The target was the putative pre-16S rRNA nuclease of Pseudomonas aeruginosa. A helical minibinder of 63 residues was modelled against a site made of strands, loops and the end of a helix.

Target sequence: MASDKPLRLLLGFDYGTRQIGVAVGQAVTGQARELCVLKAQNGVPDWNRVEALIKEWQPDAIVVGLPLNMDGSPSEMSERAEKFGRRLNGRFNLPVFTHDERLTTYAAKGERLAQGQRDGYRERPVDALAAALLLEGWLAEHPD

Starting binder: KEEIYRLFRKFFGESGAIFASFYVPLLSDEELYSAIESMRKKGISGPREVSDFLFDIYKEKNR

Co-folded model of the target and the binder:
């Protein structure tokens, strides 16, 4: 059945068909940080780069955001995100959880983007920030 | 706290700075400096190894 090992370190993915945001989070702190953005072609990333991230960070589990419609029904993108999660599970034999992105992610995303723009000159990796926010949301709902 | 982040980045890379940000609110400055020295002495450098080392210190502190 699913692994029973404790979840200490997780990767979060903000799935998109052209870009996929990636974050790392830690269960004990409930905090996450942006890692990178992966390019994708019609929803397919370079799986070698995904594997390299997993080998580098050795996460215990993965969280994938679900961009559901505002009424909670599945969207085309949420169905693709669920398929992406199944691919991660199948390729890497890691537990994969999904997290509803609707309310908390959108509000916090806007505020964090404004703060990032004021904090100086750097790339604005919106998809990686979205991944960090969804991962923090999941961790807050699953405290250890 | 800037010096602690700088040392983590210097010795463990940008991934080390990420872990410093997770543990600065949880461990004292003395514990963090000691952890850096111990990890350097042991040759620890991978991000998961750094994470596990810091987690073990935190767990022992909270026994």
């Amino acid at each position: 059945m699913a692994s029973d090992k404790p979840l200490r370190l997780l990767l979060g993915f903000d799935y998109g068909t052209r870009q996929i945001g990636v974050a790392v989070g830690q269960a004990v702190t409930g905090q996450a940080r942006e890692l990178c953005v992966l390019k994708a072609q019609n929803g397919v990333p370079d799986w070698n780069r995904v594997e390299a991230l997993i080998k580098e960070w050795q996460p215990d589990a993965i969280v994938v955001g679900l961009p559901l419609n505002m009424d909670g029904s599945p969207s085309e993108m949420s169905e693709r995100a669920e398929k992406f999660g199944r691919r991660l599970n199948g390729r890497f034999n890691l537990p994969v959880f999904t997290h509803d992105e609707r309310l908390t992610t959108y509000a916090a995303k806007g505020e964090r983007l404004a703060q990032g723009q004021r904090d100086g000159y750097r790339e604005r990796p919106v998809d990686a920030l979205a991944a960090a926010l969804l991962l923090e949301g999941w961790l807050a709902e699953h405290p250890d | 706290k800037e010096e602690i982040y700088r040392l983590f980045r210097k010795f463990f890379g940008e991934s080390g700075a990420i872990f410093a940000s997770f543990y600065v609110p949880l461990l004292s400055d003395e514990e963090l400096y000691s952890a850096i020295e111990s990890m350097r002495k042991k040759g620890i450098s991978g991000p998961r190894e750094v994470s596990d080392f810091l987690f073990d210190i935190y767990k022992e502190k909270n026994r």

The site included the target's R8 and L9, much of the stretch from V24 to L35, and E56 through D60. The binder faced it with helices 2 and 4. All structures and effects on binding described here were computed predictions, plausible perhaps, but not measurements.

## Variant 1: P47N

The binder's P47, in helix 4, rested against the target's E56 and W57. With asparagine there, the design ranked lower. No reliable binding pose emerged, perhaps because a polar amide poorly replaces a rigid, nonpolar ring beside tryptophan.

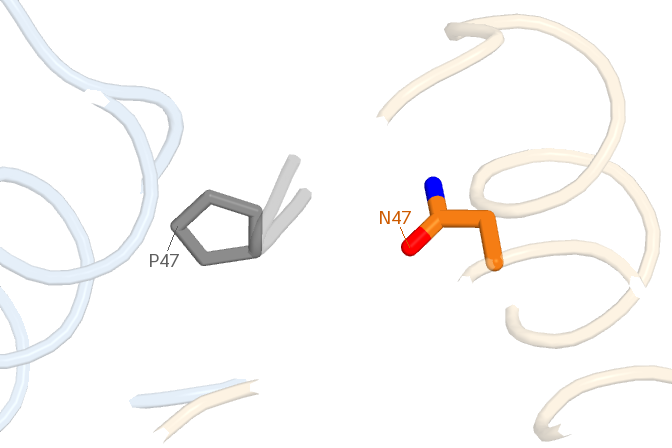
P47N is overlaid with the old side chain in gray and the new in orange, with no target residue (blue in other close-ups) near enough to draw. Only one of the repeated predictions is pictured each time, with dashes for its possible hydrogen bonds; the text counts only contacts that most of the models share.

## Variant 2: Y23T

Y23, in the binder's helix 2, touched and hydrogen-bonded to target Q26. Threonine left predicted affinity about the same and was not kept. It made no lasting target contact, suggesting that the tyrosine's hydrogen bond was dispensable.

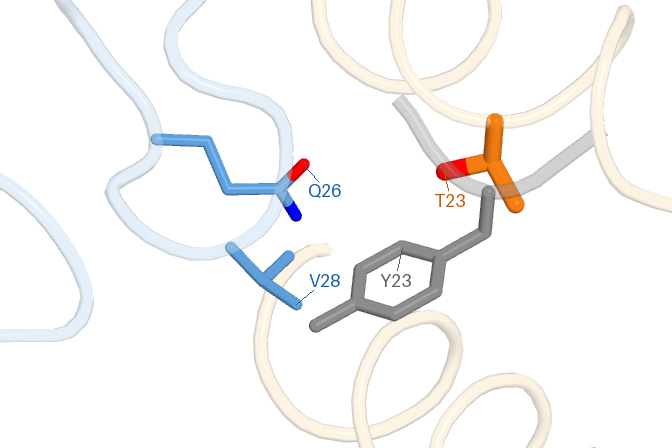
Y23T is shown with target Q26 and V28.

## Variant 3: R48L

Leucine replaced the binder's R48, which reached from helix 4 to form a salt bridge with target D60, lie against Q58 and hydrogen-bond to its backbone. The variant came out behind in the prediction and could not be placed with confidence. Leucine's lack of charge and side-chain hydrogen-bond donors was the likely cause.

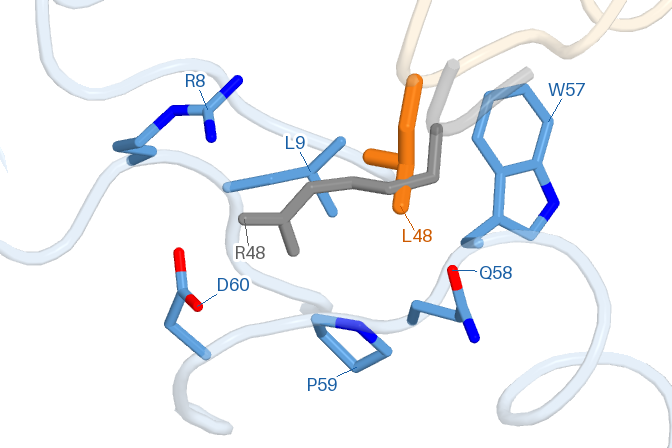
R48L is shown with target R8, L9 and W57 through D60.

## Variant 4: Y23F/P25K/M39L

Of these binder residues, only Y23 had a steady partner, target Q26; P25 sat in helix 2 and M39 in helix 3. The ranking hardly moved, and the parent sequence stayed. F23 touched target Q26 and V28, K25 formed a salt bridge with target D119, and L39 remained free of the interface. Exposed salt bridges often add little, although opposing effects could also have cancelled.

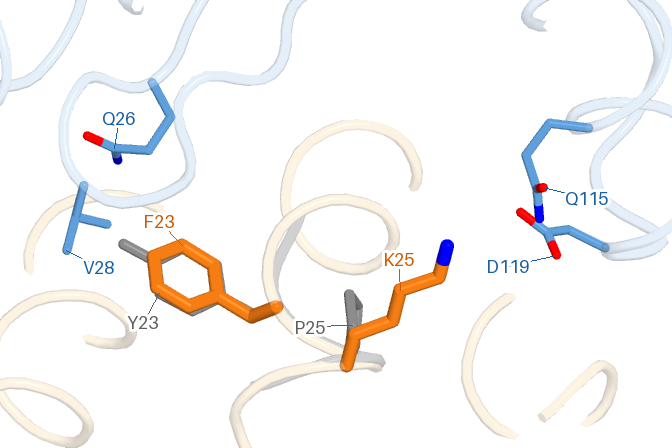
Y23F and P25K are overlaid near target Q26, V28, Q115 and D119.

## Variant 5: S51N

The binder's S51, in helix 4, hydrogen-bonded to target Q26. Asparagine was about equal by the score and was not adopted. It bonded to the same partner, so either small polar side chain seemed adequate.

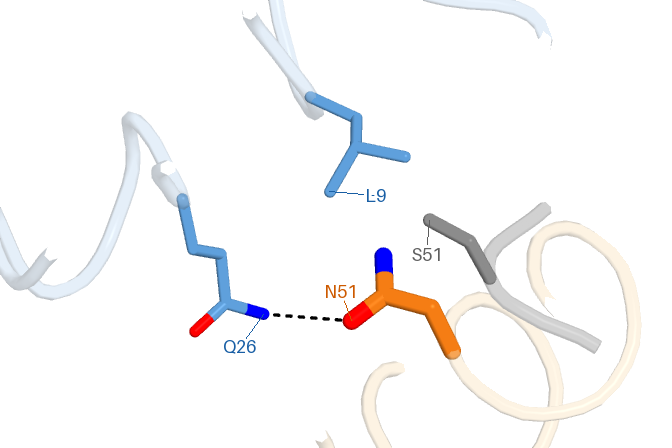
S51N appears beside target L9 and Q26.

## Variant 6: S15I/F22K/L26V

In the binder's helix 2, S15 touched target W57, F22 lay across target Q26, Q31, A32 and R33, and L26 met target T29. Predicted affinity was lower with these mutations, and no dependable pose was found. Putting a charge in place of the well-packed F22 ring was a plausible cause, but its effect was not isolated.

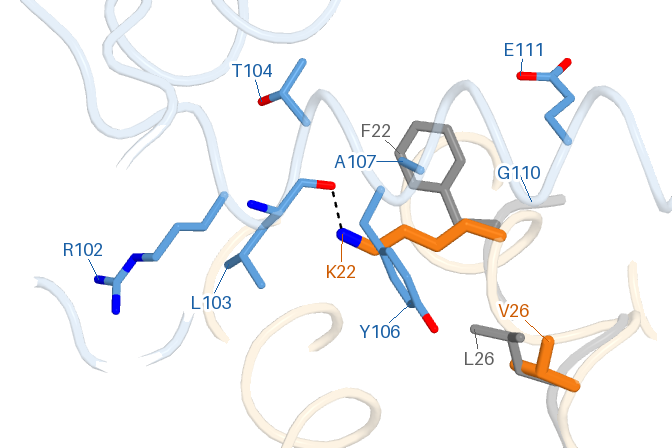
F22K and L26V are overlaid near target residues including R102, Y106 and E111.

## Variant 7: F19A/F55Y

The binder's F19, in helix 2, contacted target L9 and W57, while F55, in helix 4, contacted target R8 and V28. The modelled interaction got far stronger, and this variant became the parent sequence.

A19 still touched W57, and Y55 kept both partners. Along helix 2, I18 gained target L35, F22 gained target V24, and S21 added a backbone hydrogen bond with target R33, although L26 lost target T29. Less bulk at position 19 may have let the helix settle closer, but neither mutation was tested alone.

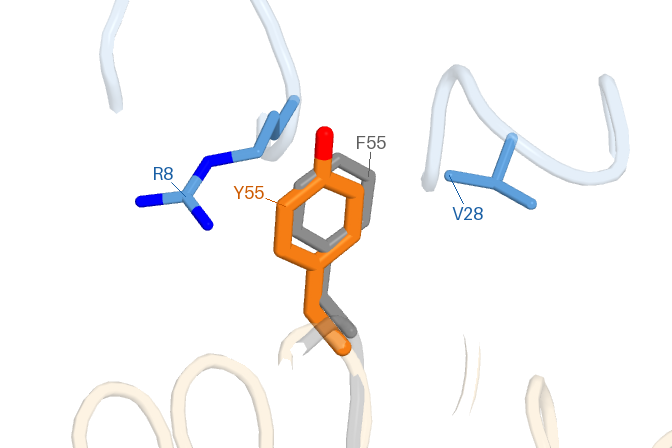
F55Y is shown with target R8 and V28.

## Variant 8: F22S/R48F

The binder's F22 now covered target V24 to Q26 and Q31 to A32 and R33, while R48 engaged target L9, Q58 and D60. Replacing both was far inferior by the score. S22 hydrogen-bonded to target Q26 and T29, and F48 leaned on target W57 and Q58. These contacts apparently could not repay the combined loss of broad aromatic packing and a salt bridge.

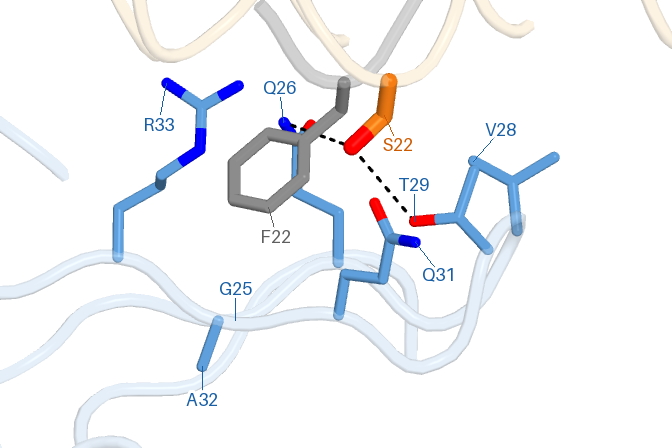
F22S appears among target residues including Q26, T29 and R33.

## Variant 9: I18Y

I18, in the binder's helix 2, nestled against target R33, L35 and W57. The tyrosine variant ranked far lower. Y18 kept those partners, but binder A19 lost W57, and both the S21 backbone bond and F22 packing with R33 disappeared. The larger ring probably kept its neighbours from seating properly.

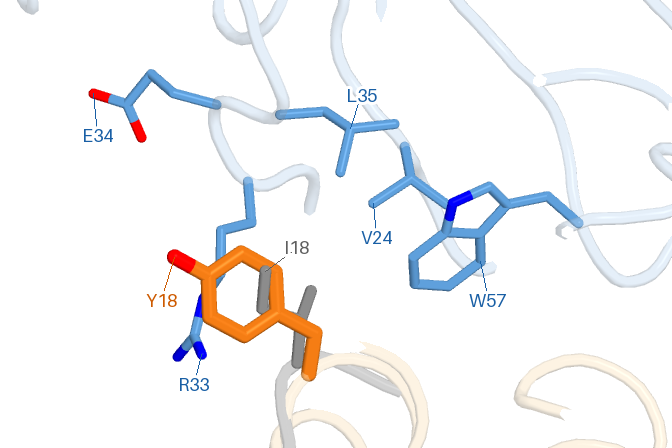
I18Y is shown with target V24, R33, E34, L35 and W57.

## Variant 10: S15D

The binder's S15 hydrogen-bonded to target E56 and touched W57. Aspartate came out slightly ahead in the prediction and was carried forward. D15 kept only the W57 contact, while Y5 and R9 in the binder's helix 1 reached target D119 to Y121. The contacts at position 15 itself did not explain the gain.

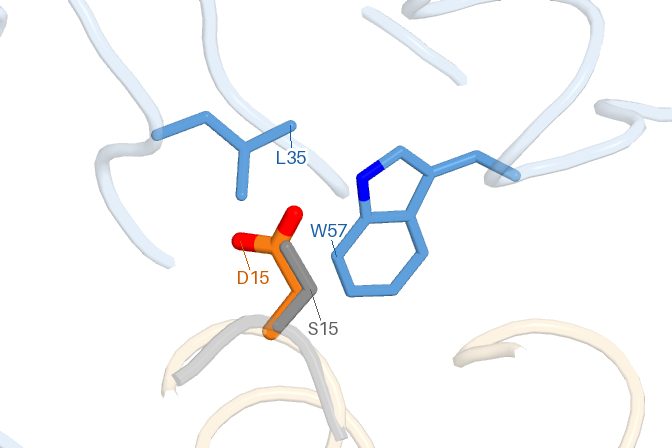
S15D is overlaid beside target L35 and W57.

## Variant 11: S38E

S38, in the binder's helix 3, had no stable partner on the target. Glutamate made no appreciable difference to predicted affinity, so the parent sequence stood. E38 also stayed off the interface, which probably explains the tolerance.

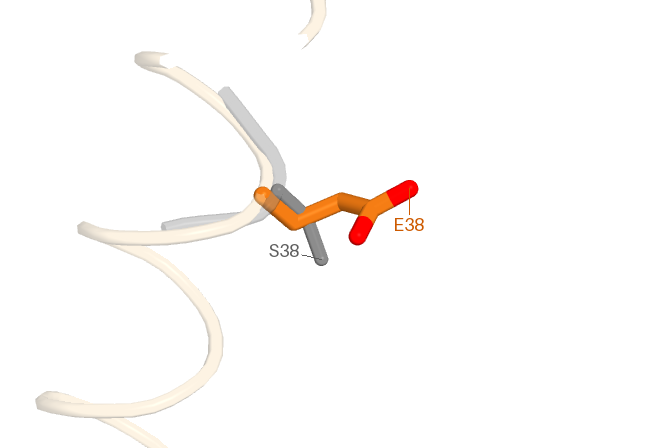
S38E is shown with no target residue close enough to draw.

## Variant 12: F22G

Glycine removed the binder's ring from target V24 to Q26 and Q31 to R33. The modelled interaction got far weaker. G22 only grazed target Q26 and T29, and the binder shifted, losing helix 1 contacts. This single mutation pointed to the phenylalanine as an anchor for the pose.

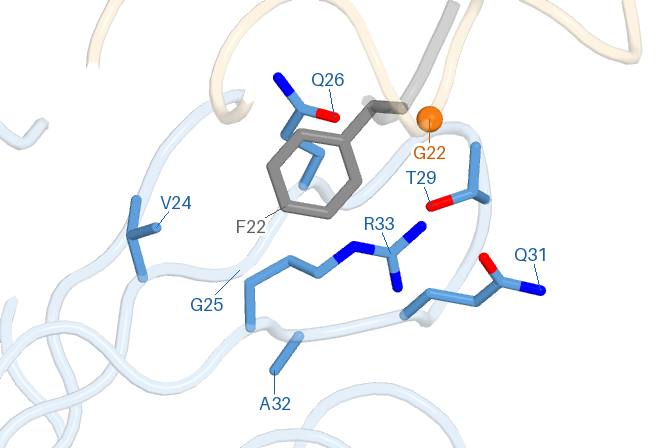
F22G appears with target V24 to Q26, T29 and Q31 to R33.

## Variant 13: R9N/F22H/R48W

The binder's R9 hydrogen-bonded to the target's G120 backbone and formed a salt bridge with E123. F22 covered its usual patch, and R48 paired with target D60. The variant fell far behind in the prediction, with no trustworthy pose. A more polar ring at position 22 and the loss of either arginine could all have contributed.

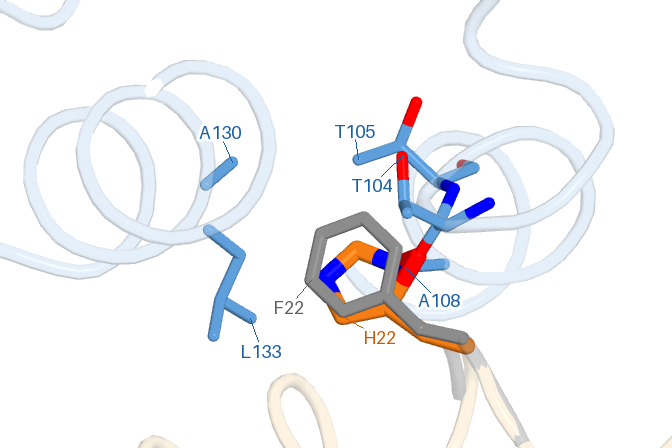
F22H is overlaid near target T104, T105, A108, A130 and L133.

## Variant 14: D15S/Y23F/S38E

In the parent sequence, D15 touched target W57, Y23 hydrogen-bonded to target Q26, and S38 had no regular partner. The combination ranked slightly higher and became the parent sequence.

S15 regained its bond to target E56, F23 lay against target Q26 and V28, and E38 remained unengaged. Helix 1 contacts were lost, but binder S51 met target L9 and Q26, and binder D56 formed a salt bridge with target R8. Nonpolar packing on V28 may have helped, although Y23F had brought no net gain within variant 4, and no single mutation could be credited.

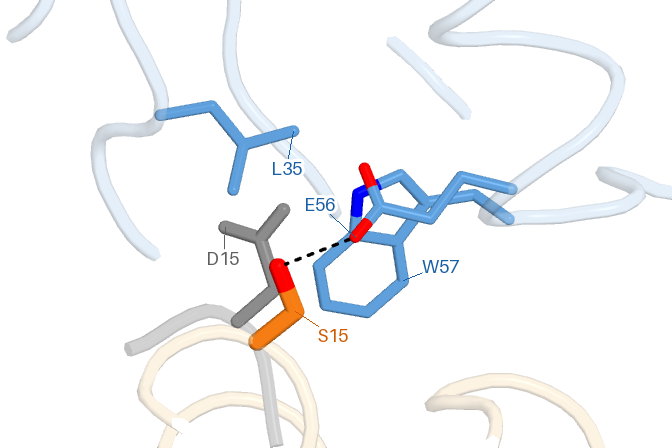
D15S is shown with target L35, E56 and W57.

## Variant 15: E14D

E14, in the binder's helix 2, made no persistent target contact. Shortening it to aspartate left the ranking essentially level, and the mutation was not kept. D14 likewise found no partner, so side-chain length seemed unimportant here.

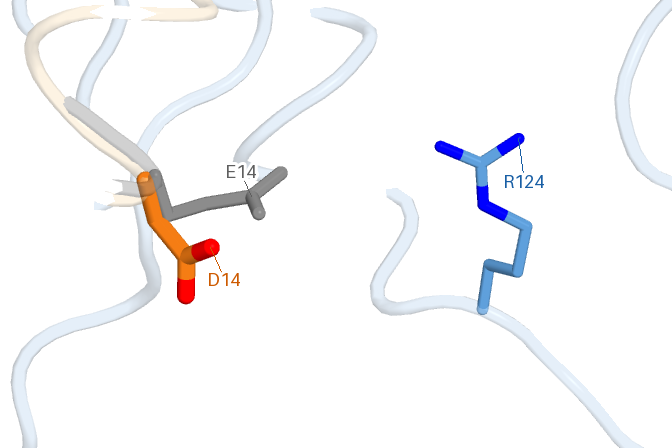
E14D appears near target R124.

## Variant 16: E14Y

Tyrosine replaced the same unengaged glutamate. Predicted affinity was about unchanged, and E14 was retained. Y14 hydrogen-bonded to the backbone of target E123, and binder helix 1 gained contacts with target G120 to R122. These peripheral additions apparently counted for little.

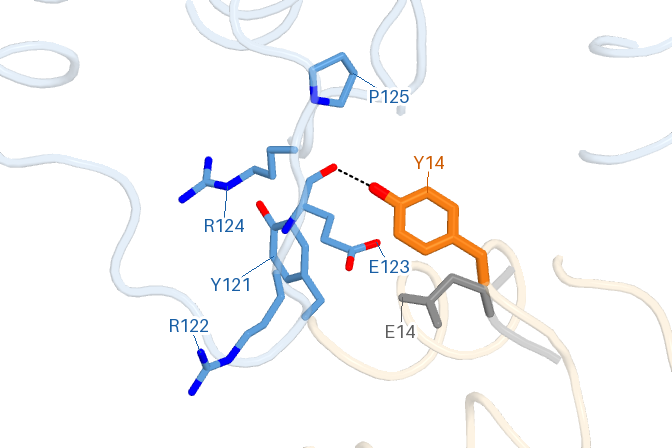
E14Y is shown with target Y121 through P125.

## The final design and what the target favors

Variant 14 was the best design overall and ranked far higher than the start. It carried F19A/Y23F/S38E/F55Y, with position 15 back at serine.

Final binder: KEEIYRLFRKFFGESGAIAASFFVPLLSDEELYSAIEEMRKKGISGPREVSDFLYDIYKEKNR

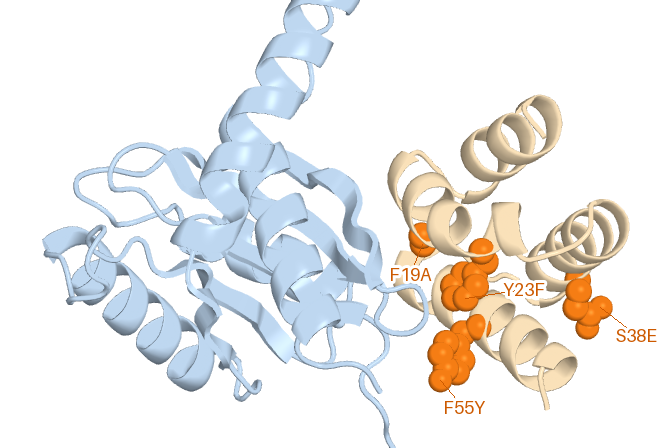
The final complex shows the target in pale blue and the binder in pale orange, with side chains that differ from the start as orange spheres.

The predictions favored an interface carried by binder helices 2 and 4. In helix 2, they favored phenylalanine at 22 across the target's strands and isoleucine at 18 against target R33, L35 and W57. In helix 4, they favored proline at 47 beside target W57 and arginine at 48 reaching target Q58 and D60. The largest gain came from a small alanine at 19 together with tyrosine at 55. Binder D52 and D56 paired with target R8, though neither was varied.

Binder positions 14, 15, 23, 38 and 51 tolerated the single substitutions tried, and extra contacts around target D119 to R124 brought no consistent benefit. The changes to avoid, by these predictions, were removing the ring at 22, putting a bulky aromatic at 18, exchanging P47 for a polar amide, and trading the charge at 48 for a hydrophobic side chain.